Designing a minibinder for a glucose-subfamily PTS IIA component

The starting design is an 89-residue helical minibinder that lies against the IIA component of a glucose-subfamily phosphotransferase system (PTS) from Anaerostipes. All structures and effects on binding described here are computed, and however reasonable they look, none has been measured.

Target sequence: MALFSKGKEVFGCPMDGEVRPLDETPDRAFADGLLGDGVVIFPSGDKVFAPSAAKVNFTFPTRHAVGLETKSGYEYLIHVGINTNQLKGEGFHIYVEPGDYVNKGQLLLEFDQKLLKEKNLSEATPIVFANVENDNIEVLKAGRVKANEDLMVVKK

Starting binder sequence: MSEEEKEEFEKEKEKLKKLFKKAIEALAKRLEEESDADIRFLFVSLVDMLDSLDEMDDEDDEDLLEIIQDFTEENLDKIEKFIEEFEEQ

This is the structural model for those sequences.
């Protein structure tokens, strides 16, 4: 019985929202793939859940982003909003720190959507894989998604 | 904010932008050669902070500049090491 995918792994959606192609991210570094390939979610909710079981590799001092790595070696970043580091952590509550191990679906952080709107900041949330080529990412959803639904199948 | 404080703010901002541009180039090259979580964290952080420095025109951003300064000081040895290595090829 050979049930092992050859590096394939299913990643859940980290938030309620609308999934769009990464090149629609209103930030050139993300949209052009400088930081990796993936998708962007325009959120309708204020919570971010882990797409997979993973180790937390890093968090930002301004609490708006988290870097994760699966046991199989997939490295990915979830970055809430664009230019949201200018809030200096205001409106963000992060529940993890580097070195933590999280389960798929575990709450990683919450953010104040009202504050982002008041400051005229985009809530667009890119999810990008640092070490995966675009051809190896299959996006399972387009448009409306809910947190923890299957979102992407990724292989090395 | 006094005129002297405005001048120091702009001077420090430009100093950091210059450093970050060099570091980002060096780190991008290093990541092409080998993936590393600590190097990637630094790379992503500097890209994100450079975007903030580019948009930082408001005197109300002093606290954000201080956060960026603290991060830079904490990582300065690494940043300078990667720049030096890149420039030596």

The binder's second helix makes most of the contacts. Near its beginning, Ala37 rests on the target's Asn57, and Arg40 forms a salt bridge with the target's Glu75. Next come the binder's Phe41, Phe43 and Val44, which cover a nonpolar surface made of the target's Leu34, Leu35, Phe58, Phe60 and Leu77. Further along, the interface turns polar: the binder's Asp48, Ser52 and Glu55 hydrogen bond to a group of target histidines and asparagines, and its Asp51 lies near the target's Asp27. From the third helix, Asp63, Leu64 and Ile67 reach the target's surface around Gln86 and Lys88.

Each variant carries one or two replacements in the binder and is compared with the running best, which at first is the starting design.

1. What happens when Phe41Trp and Ser52Asn enlarge two side chains on the second helix? Predicted binding is weaker. In the starting design, Phe41 lies against the target's Phe58 and Phe60, while Ser52 hydrogen bonds to the target's Asn85. The variant has no reliable placement on the target, so its new contacts cannot be read. Tryptophan may be too broad for the space between the rings, or asparagine too long for the serine's hydrogen bond, but the pair does not separate these possibilities.

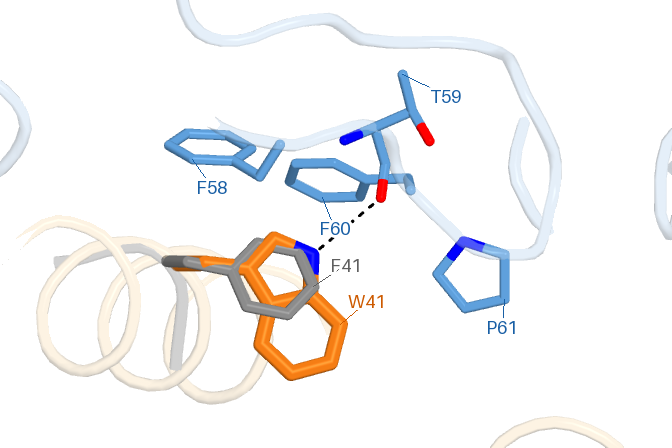
Phe41Trp near the target's Phe58, Thr59, Phe60 and Pro61, with the old side chain gray, the new one orange and target residues blue. These views use one predicted model apiece and draw its polar contacts as dashes; the text goes by what most predictions agree on, which may be fewer bonds.

2. How does the design respond to Val47Ala together with Phe71Lys? Predicted binding is about the same. Val47 only grazes the target's Ala29, Leu34 and Leu35, and alanine makes no lasting contact there. Position 71, on the third helix, has no persistent target contact with either side chain. The binder does move, however. Its Arg40 loses the salt bridge to Glu75 and its Phe41 leaves Phe60, while its Leu31 finds the target's Leu34 and its Asp51 draws away from Asp27. Gains and losses may cancel in this different pose, and neither replacement is kept.

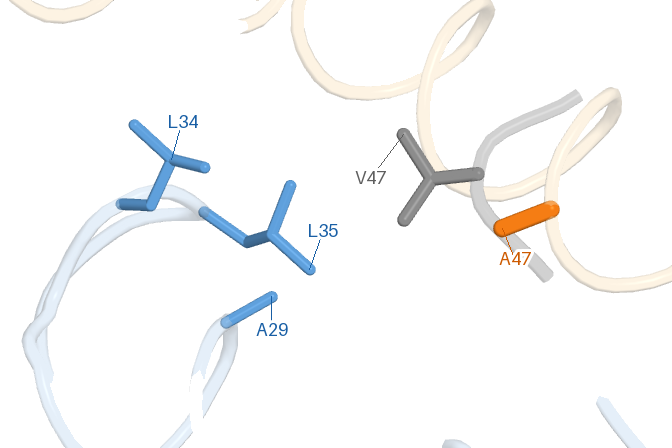
Val47Ala beside the target's Ala29, Leu34 and Leu35.

3. What does reversing a charge with Arg40Asp do? It brings a large predicted loss. The binder's arginine pairs with the target's Glu75 and leans on Ala130, and with aspartate the calculation cannot settle on a bound arrangement. The likely explanation is that a long, positive partner for Glu75 has become a short, negative neighbor that repels it. The starting design remains the running best.

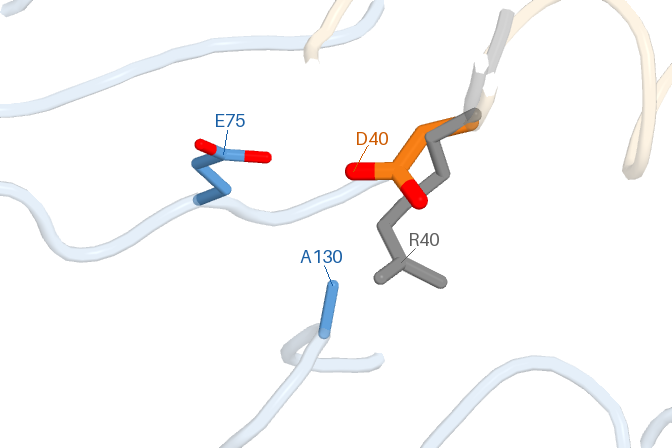
Arg40Asp with the target's Glu75 and Ala130.

4. How do Ser45Ala and Asp48Ser fare as a pair? The calculation strongly disfavors them, and gives no dependable model of the complex. Ser45 just brushes the target's Phe60. Asp48 does much more, hydrogen bonding to the target's His64 and His79 and to the backbone of Asn85. Serine has neither the charge nor the reach of a carboxylate, so losing that network is a plausible cause, although a contribution from Ser45Ala cannot be excluded.

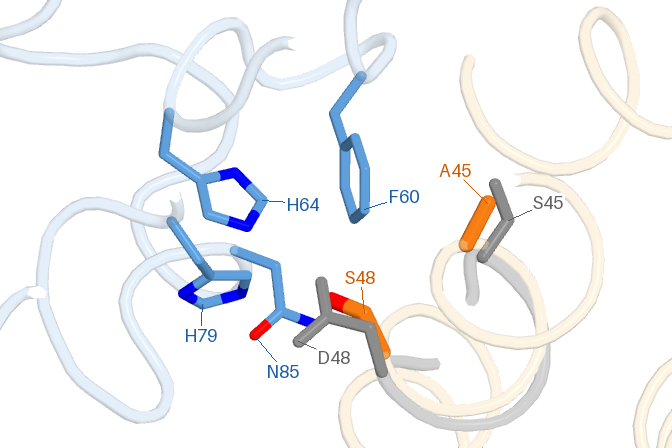
Asp48Ser and Ser45Ala near the target's Phe60, His64, His79 and Asn85.

5. Can Phe41Val put a small nonpolar side chain to the same use as a ring? The result is a predicted loss. Phenylalanine spans the target's Phe58 and Phe60, whereas the valine variant finds no convincing position on the target. Valine is hydrophobic, but it is short, branched close to the backbone and less comfortable in a helix. This suggests that the position depends on size and shape as well as on nonpolar character.

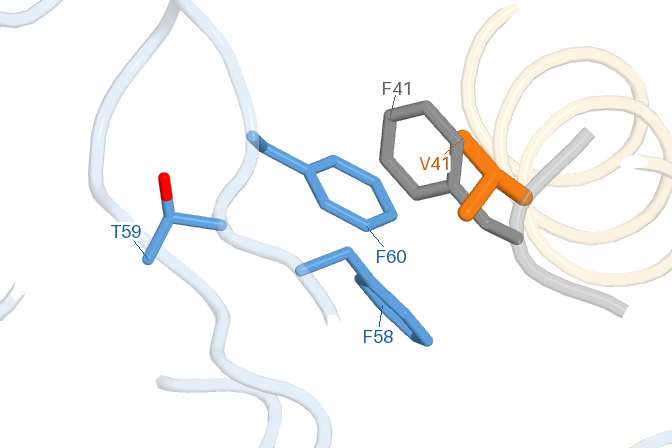
Phe41Val next to the target's Phe58, Thr59 and Phe60.

6. What follows when Ser52Ala removes a hydroxyl group? Predicted binding hardly changes. The serine's hydrogen bond to the target's Asn85 gives way to light contact with Asn83 and Asn85, and the binder's Glu55 also loses its hydrogen bond to Asn83. These bonds seem to add little net benefit, perhaps because water can take their place, or because alanine's preference for helices compensates. The running best keeps its serine.

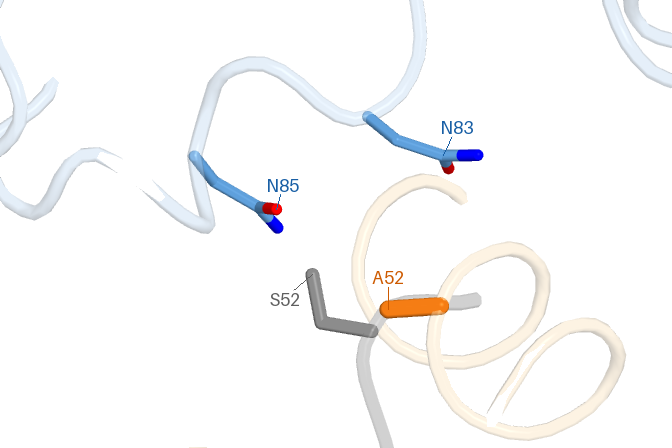
Ser52Ala beside the target's Asn83 and Asn85.

7. What is the effect of Asp51Asn, which exchanges an acid for its amide? There is a predicted gain. The binder's Asp51 sits close to the target's Asp27, placing two negative charges together. Asparagine is nearly the same size, but it is neutral and can donate a hydrogen bond, which it now does to Asp27. Turning a repulsion into an attraction probably accounts for the improvement. This variant becomes the running best, and Asn51 is carried forward.

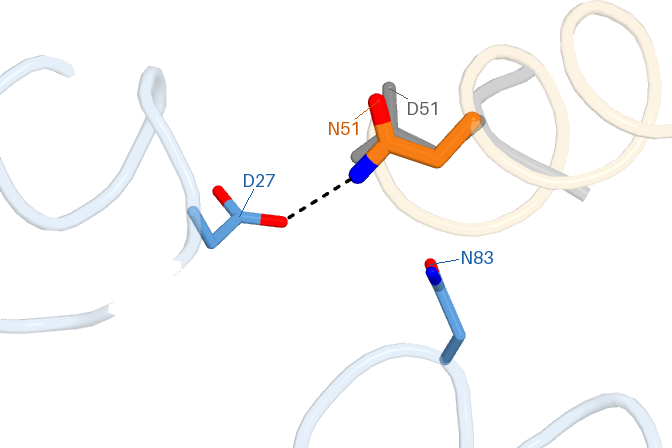
Asp51Asn with the target's Asp27 and Asn83.

8. How does an acid fare in the middle of the second helix, as Ser45Asp? Predicted binding is much weaker. The serine makes only glancing contact with the target's Phe60, yet the aspartate variant cannot be placed with any certainty. A carboxylate pressed toward an aromatic ring would give up water without gaining a partner, which may be the difficulty. A residue that contributes little contact can still occupy a restrictive position.

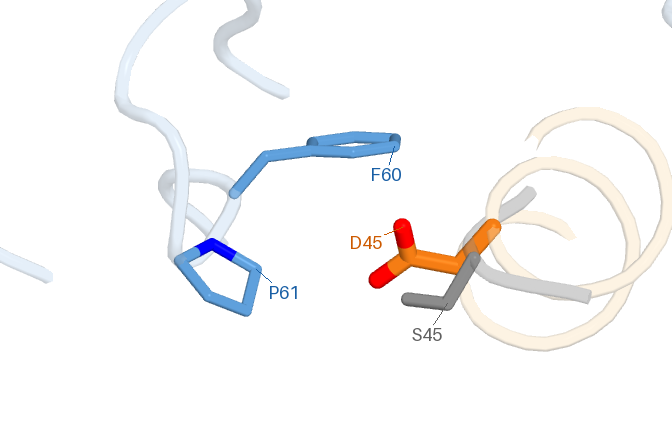
Ser45Asp near the target's Phe60 and Pro61.

9. Can a long, neutral side chain stand in for arginine, as in Arg40Gln? The calculation disfavors it. In the running best, Arg40 lies against the target's Phe58 and Ala130 and forms its salt bridge with Glu75. Glutamine retains only the Ala130 contact, and a new hydrogen bond from the binder's Glu55 to the target's Gln86 does not make up the difference. The loss is milder than with aspartate, as expected if Glu75 favors a positive neighbor over a neutral one, and a neutral one over a negative one.

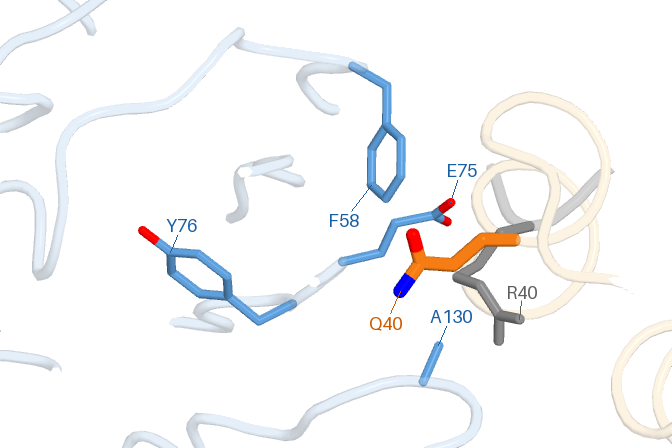
Arg40Gln among the target's Phe58, Glu75, Tyr76 and Ala130.

10. What comes of Glu55His, toward the far end of the second helix? Predicted binding is stronger. Glutamate hydrogen bonds to the target's Asn83, while histidine merely skims that residue, so the contacts do not explain the gain. One possibility is that an acid-rich binder benefits from shedding a negative charge on the same face that meets the target's Asp27. His55 joins Asn51 in the new running best.

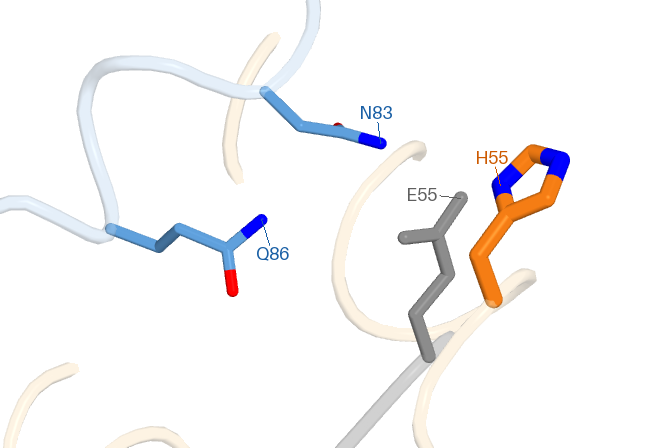
Glu55His near the target's Asn83 and Gln86.

11. What happens when Ala37Phe puts a ring near the beginning of the second helix? A large predicted loss follows. The alanine's methyl group sits directly against the target's Asn57, and with phenylalanine no trustworthy complex emerges. The helix probably passes too close to the target's strand to admit a ring, and the polar surroundings offer little reward for one. The running best is unchanged.

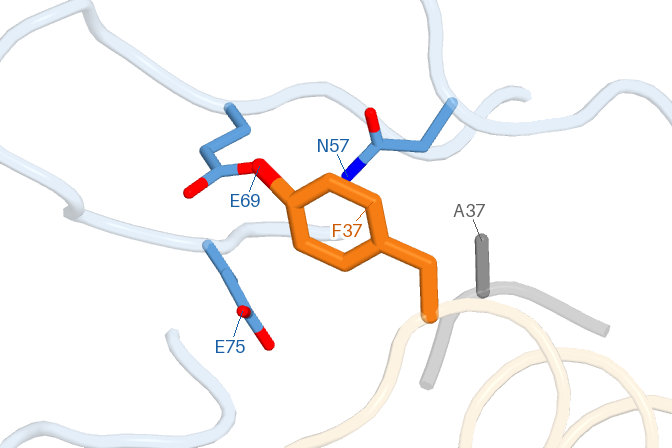
Ala37Phe with the target's Asn57, Glu69 and Glu75.

12. And what of Ala37Ser at the same position? The calculation has no clear preference. Serine rests on the target's Asn57 just as alanine does, and its hydroxyl gains no hydrogen bond to the target. Taken with the phenylalanine result, this suggests that the position needs a small side chain and cares less about polarity. Alanine stays.

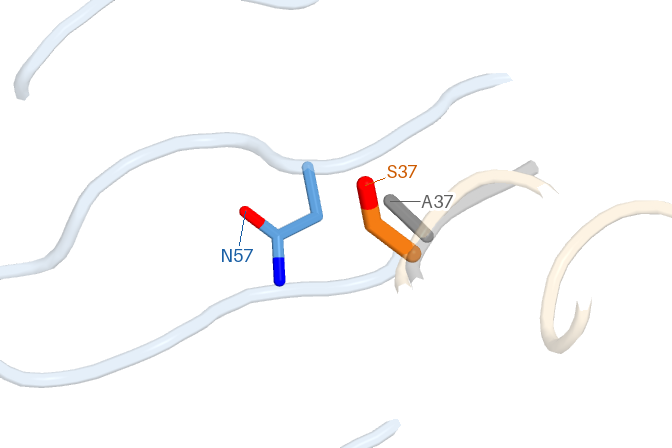
Ala37Ser against the target's Asn57.

13. What does Leu31Ile, which only moves a branch point, do on the first helix? It weakens predicted binding. The leucine has no sustained contact with the target, and isoleucine does reach the target's Leu34, but the whole binder shifts. Its Ser35 loses a hydrogen bond to Glu75, Ala37 leaves Asn57 and Arg40 leaves Phe58. Although Arg40 gains a hydrogen bond to the backbone of Leu34, the binder's Asp38 ends up near the like-charged Glu75. The new contacts apparently come at the price of a poorer overall fit.

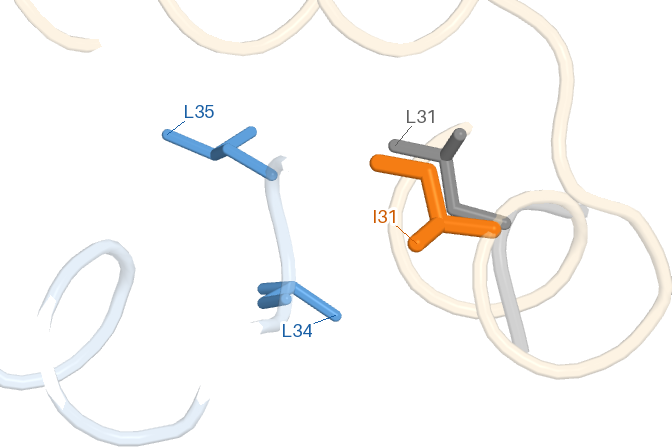
Leu31Ile near the target's Leu34 and Leu35, with the old binder laid onto the new pose.

14. How is Ser45Pro received? It is heavily disfavored by the calculation. Serine's faint contact with the target's Phe60 gives way to a complex too uncertain to interpret. Proline lacks the backbone hydrogen that a helix needs, so it probably distorts the stretch carrying the binder's Val44 and Asp48. That would be a different problem from aspartate's charge, though both fit a position with little freedom.

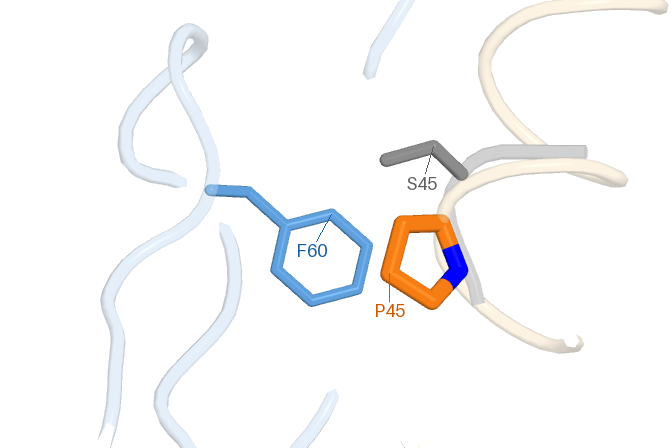
Ser45Pro beside the target's Phe60.

15. What does Val47Ala do by itself, now that Asn51 and His55 are present? Predicted binding is far weaker. In this running best, valine is seated against both Leu34 and Leu35 of the target, and alanine keeps only Leu35, presumably leaving a gap in the nonpolar contact. The same replacement cost nothing overall in variant 2, but there it came with Phe71Lys and a shifted pose, and the valine it replaced was only loosely engaged. A side chain's value seems to depend on the design around it.

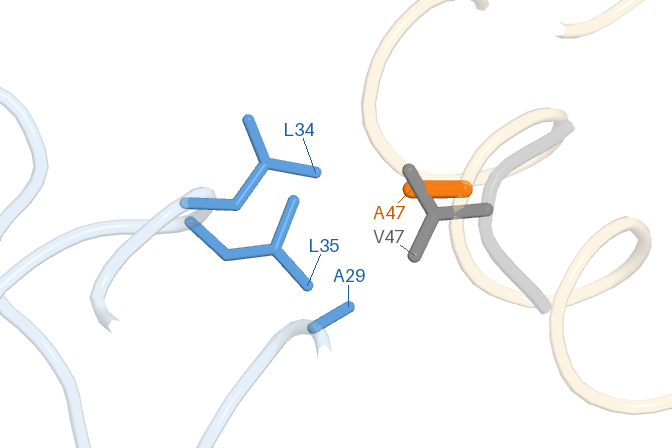
Val47Ala with the target's Ala29, Leu34 and Leu35.

16. What results when Phe41Asn trades a ring for an amide? The predicted loss is large. Phe41 here contacts the target's Phe58, Phe60 and Pro61, and without it the binder has no well-defined place on the target. Asparagine is both smaller and polar, so it would cover this surface poorly and be costly to bury. That fits the milder loss with valine, which at least remains hydrophobic.

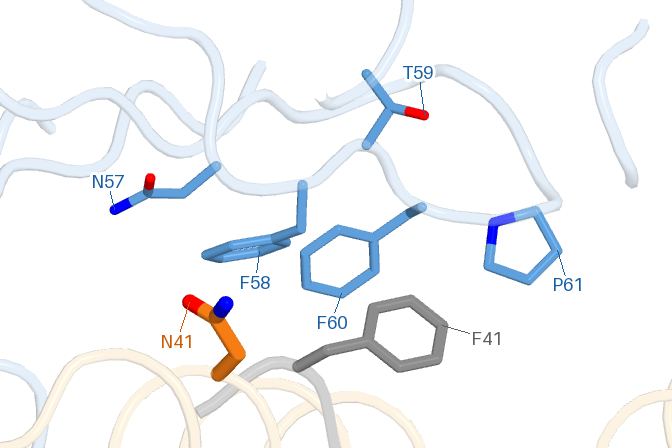
Phe41Asn along the target's Asn57, Phe58, Thr59, Phe60 and Pro61.

17. What do Glu32Lys on the first helix and Leu64Phe on the third do together? They give a large predicted gain. Leu64 touches only the target's Gln86 in the running best, whereas phenylalanine extends across Asn85, Gln86 and Lys88, and the binder's Asp48 regains close contact with Asn85. A flat ring can lie well against amide groups and the carbon chain of a lysine. Position 32 has no lasting target contact before or after, though lysine lowers the binder's net negative charge. The contacts point toward Phe64, but neither replacement is tested alone, so the credit belongs to the pair. Both are kept.

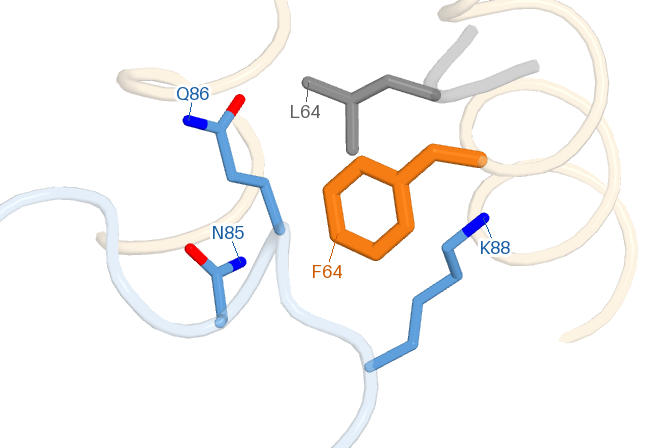
Leu64Phe against the target's Asn85, Gln86 and Lys88.

This last variant is the best overall. It carries Glu32Lys, Asp51Asn, Glu55His and Leu64Phe, its predicted binding is far stronger than that of the starting design, and its interface is modelled with confidence.

Final binder sequence: MSEEEKEEFEKEKEKLKKLFKKAIEALAKRLKEESDADIRFLFVSLVDMLNSLDHMDDEDDEDFLEIIQDFTEENLDKIEKFIEEFEEQ

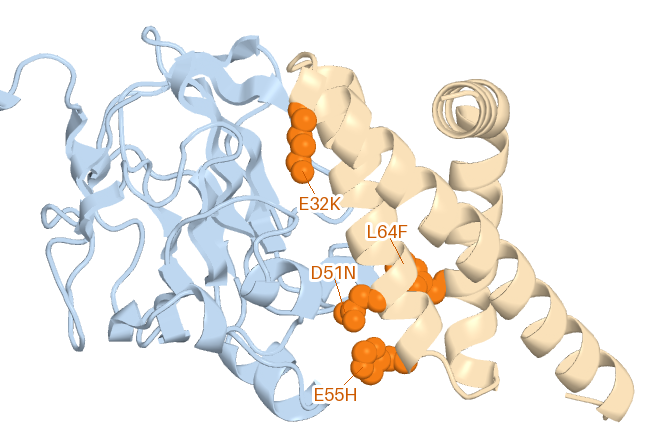
The whole final complex, with the target pale blue, the binder pale orange and the side chains that differ from the start shown as orange spheres.

For this target, the predictions favor one intact helix laid across the nonpolar patch, with a polar anchor on either side. The binder's Phe41 covers the target's Phe58 and Phe60, while Phe43, Val44 and Val47 supply hydrophobic bulk against Leu34, Leu35, Phe60 and Leu77. Positions 43 and 44 are never varied, so their role rests on contacts alone. One anchor is a long, positive side chain at binder position 40, facing the target's Glu75. The other appears to be Asp48, facing the target's His64 and His79, although it is only replaced as part of a pair.

Around this core, the calculation prefers small residues at binder positions 37 and 45 and accepts serine or alanine at 52. It favors asparagine at 51 and histidine at 55 over the original acids. Neither is among the steady contacts of the final model, so removing negative charge may matter more than any particular bond. A phenylalanine at 64, over the target's Asn85, Gln86 and Lys88, is favored in company with Lys32.

The predictions argue against placing acids near the target's Asp27 or Glu75, bulk at binder position 37, and aspartate or proline at 45. They also disfavor a small or polar side chain at 41, trimming Val47 once it is well seated, and replacements that win a new contact by pulling the main helix out of position.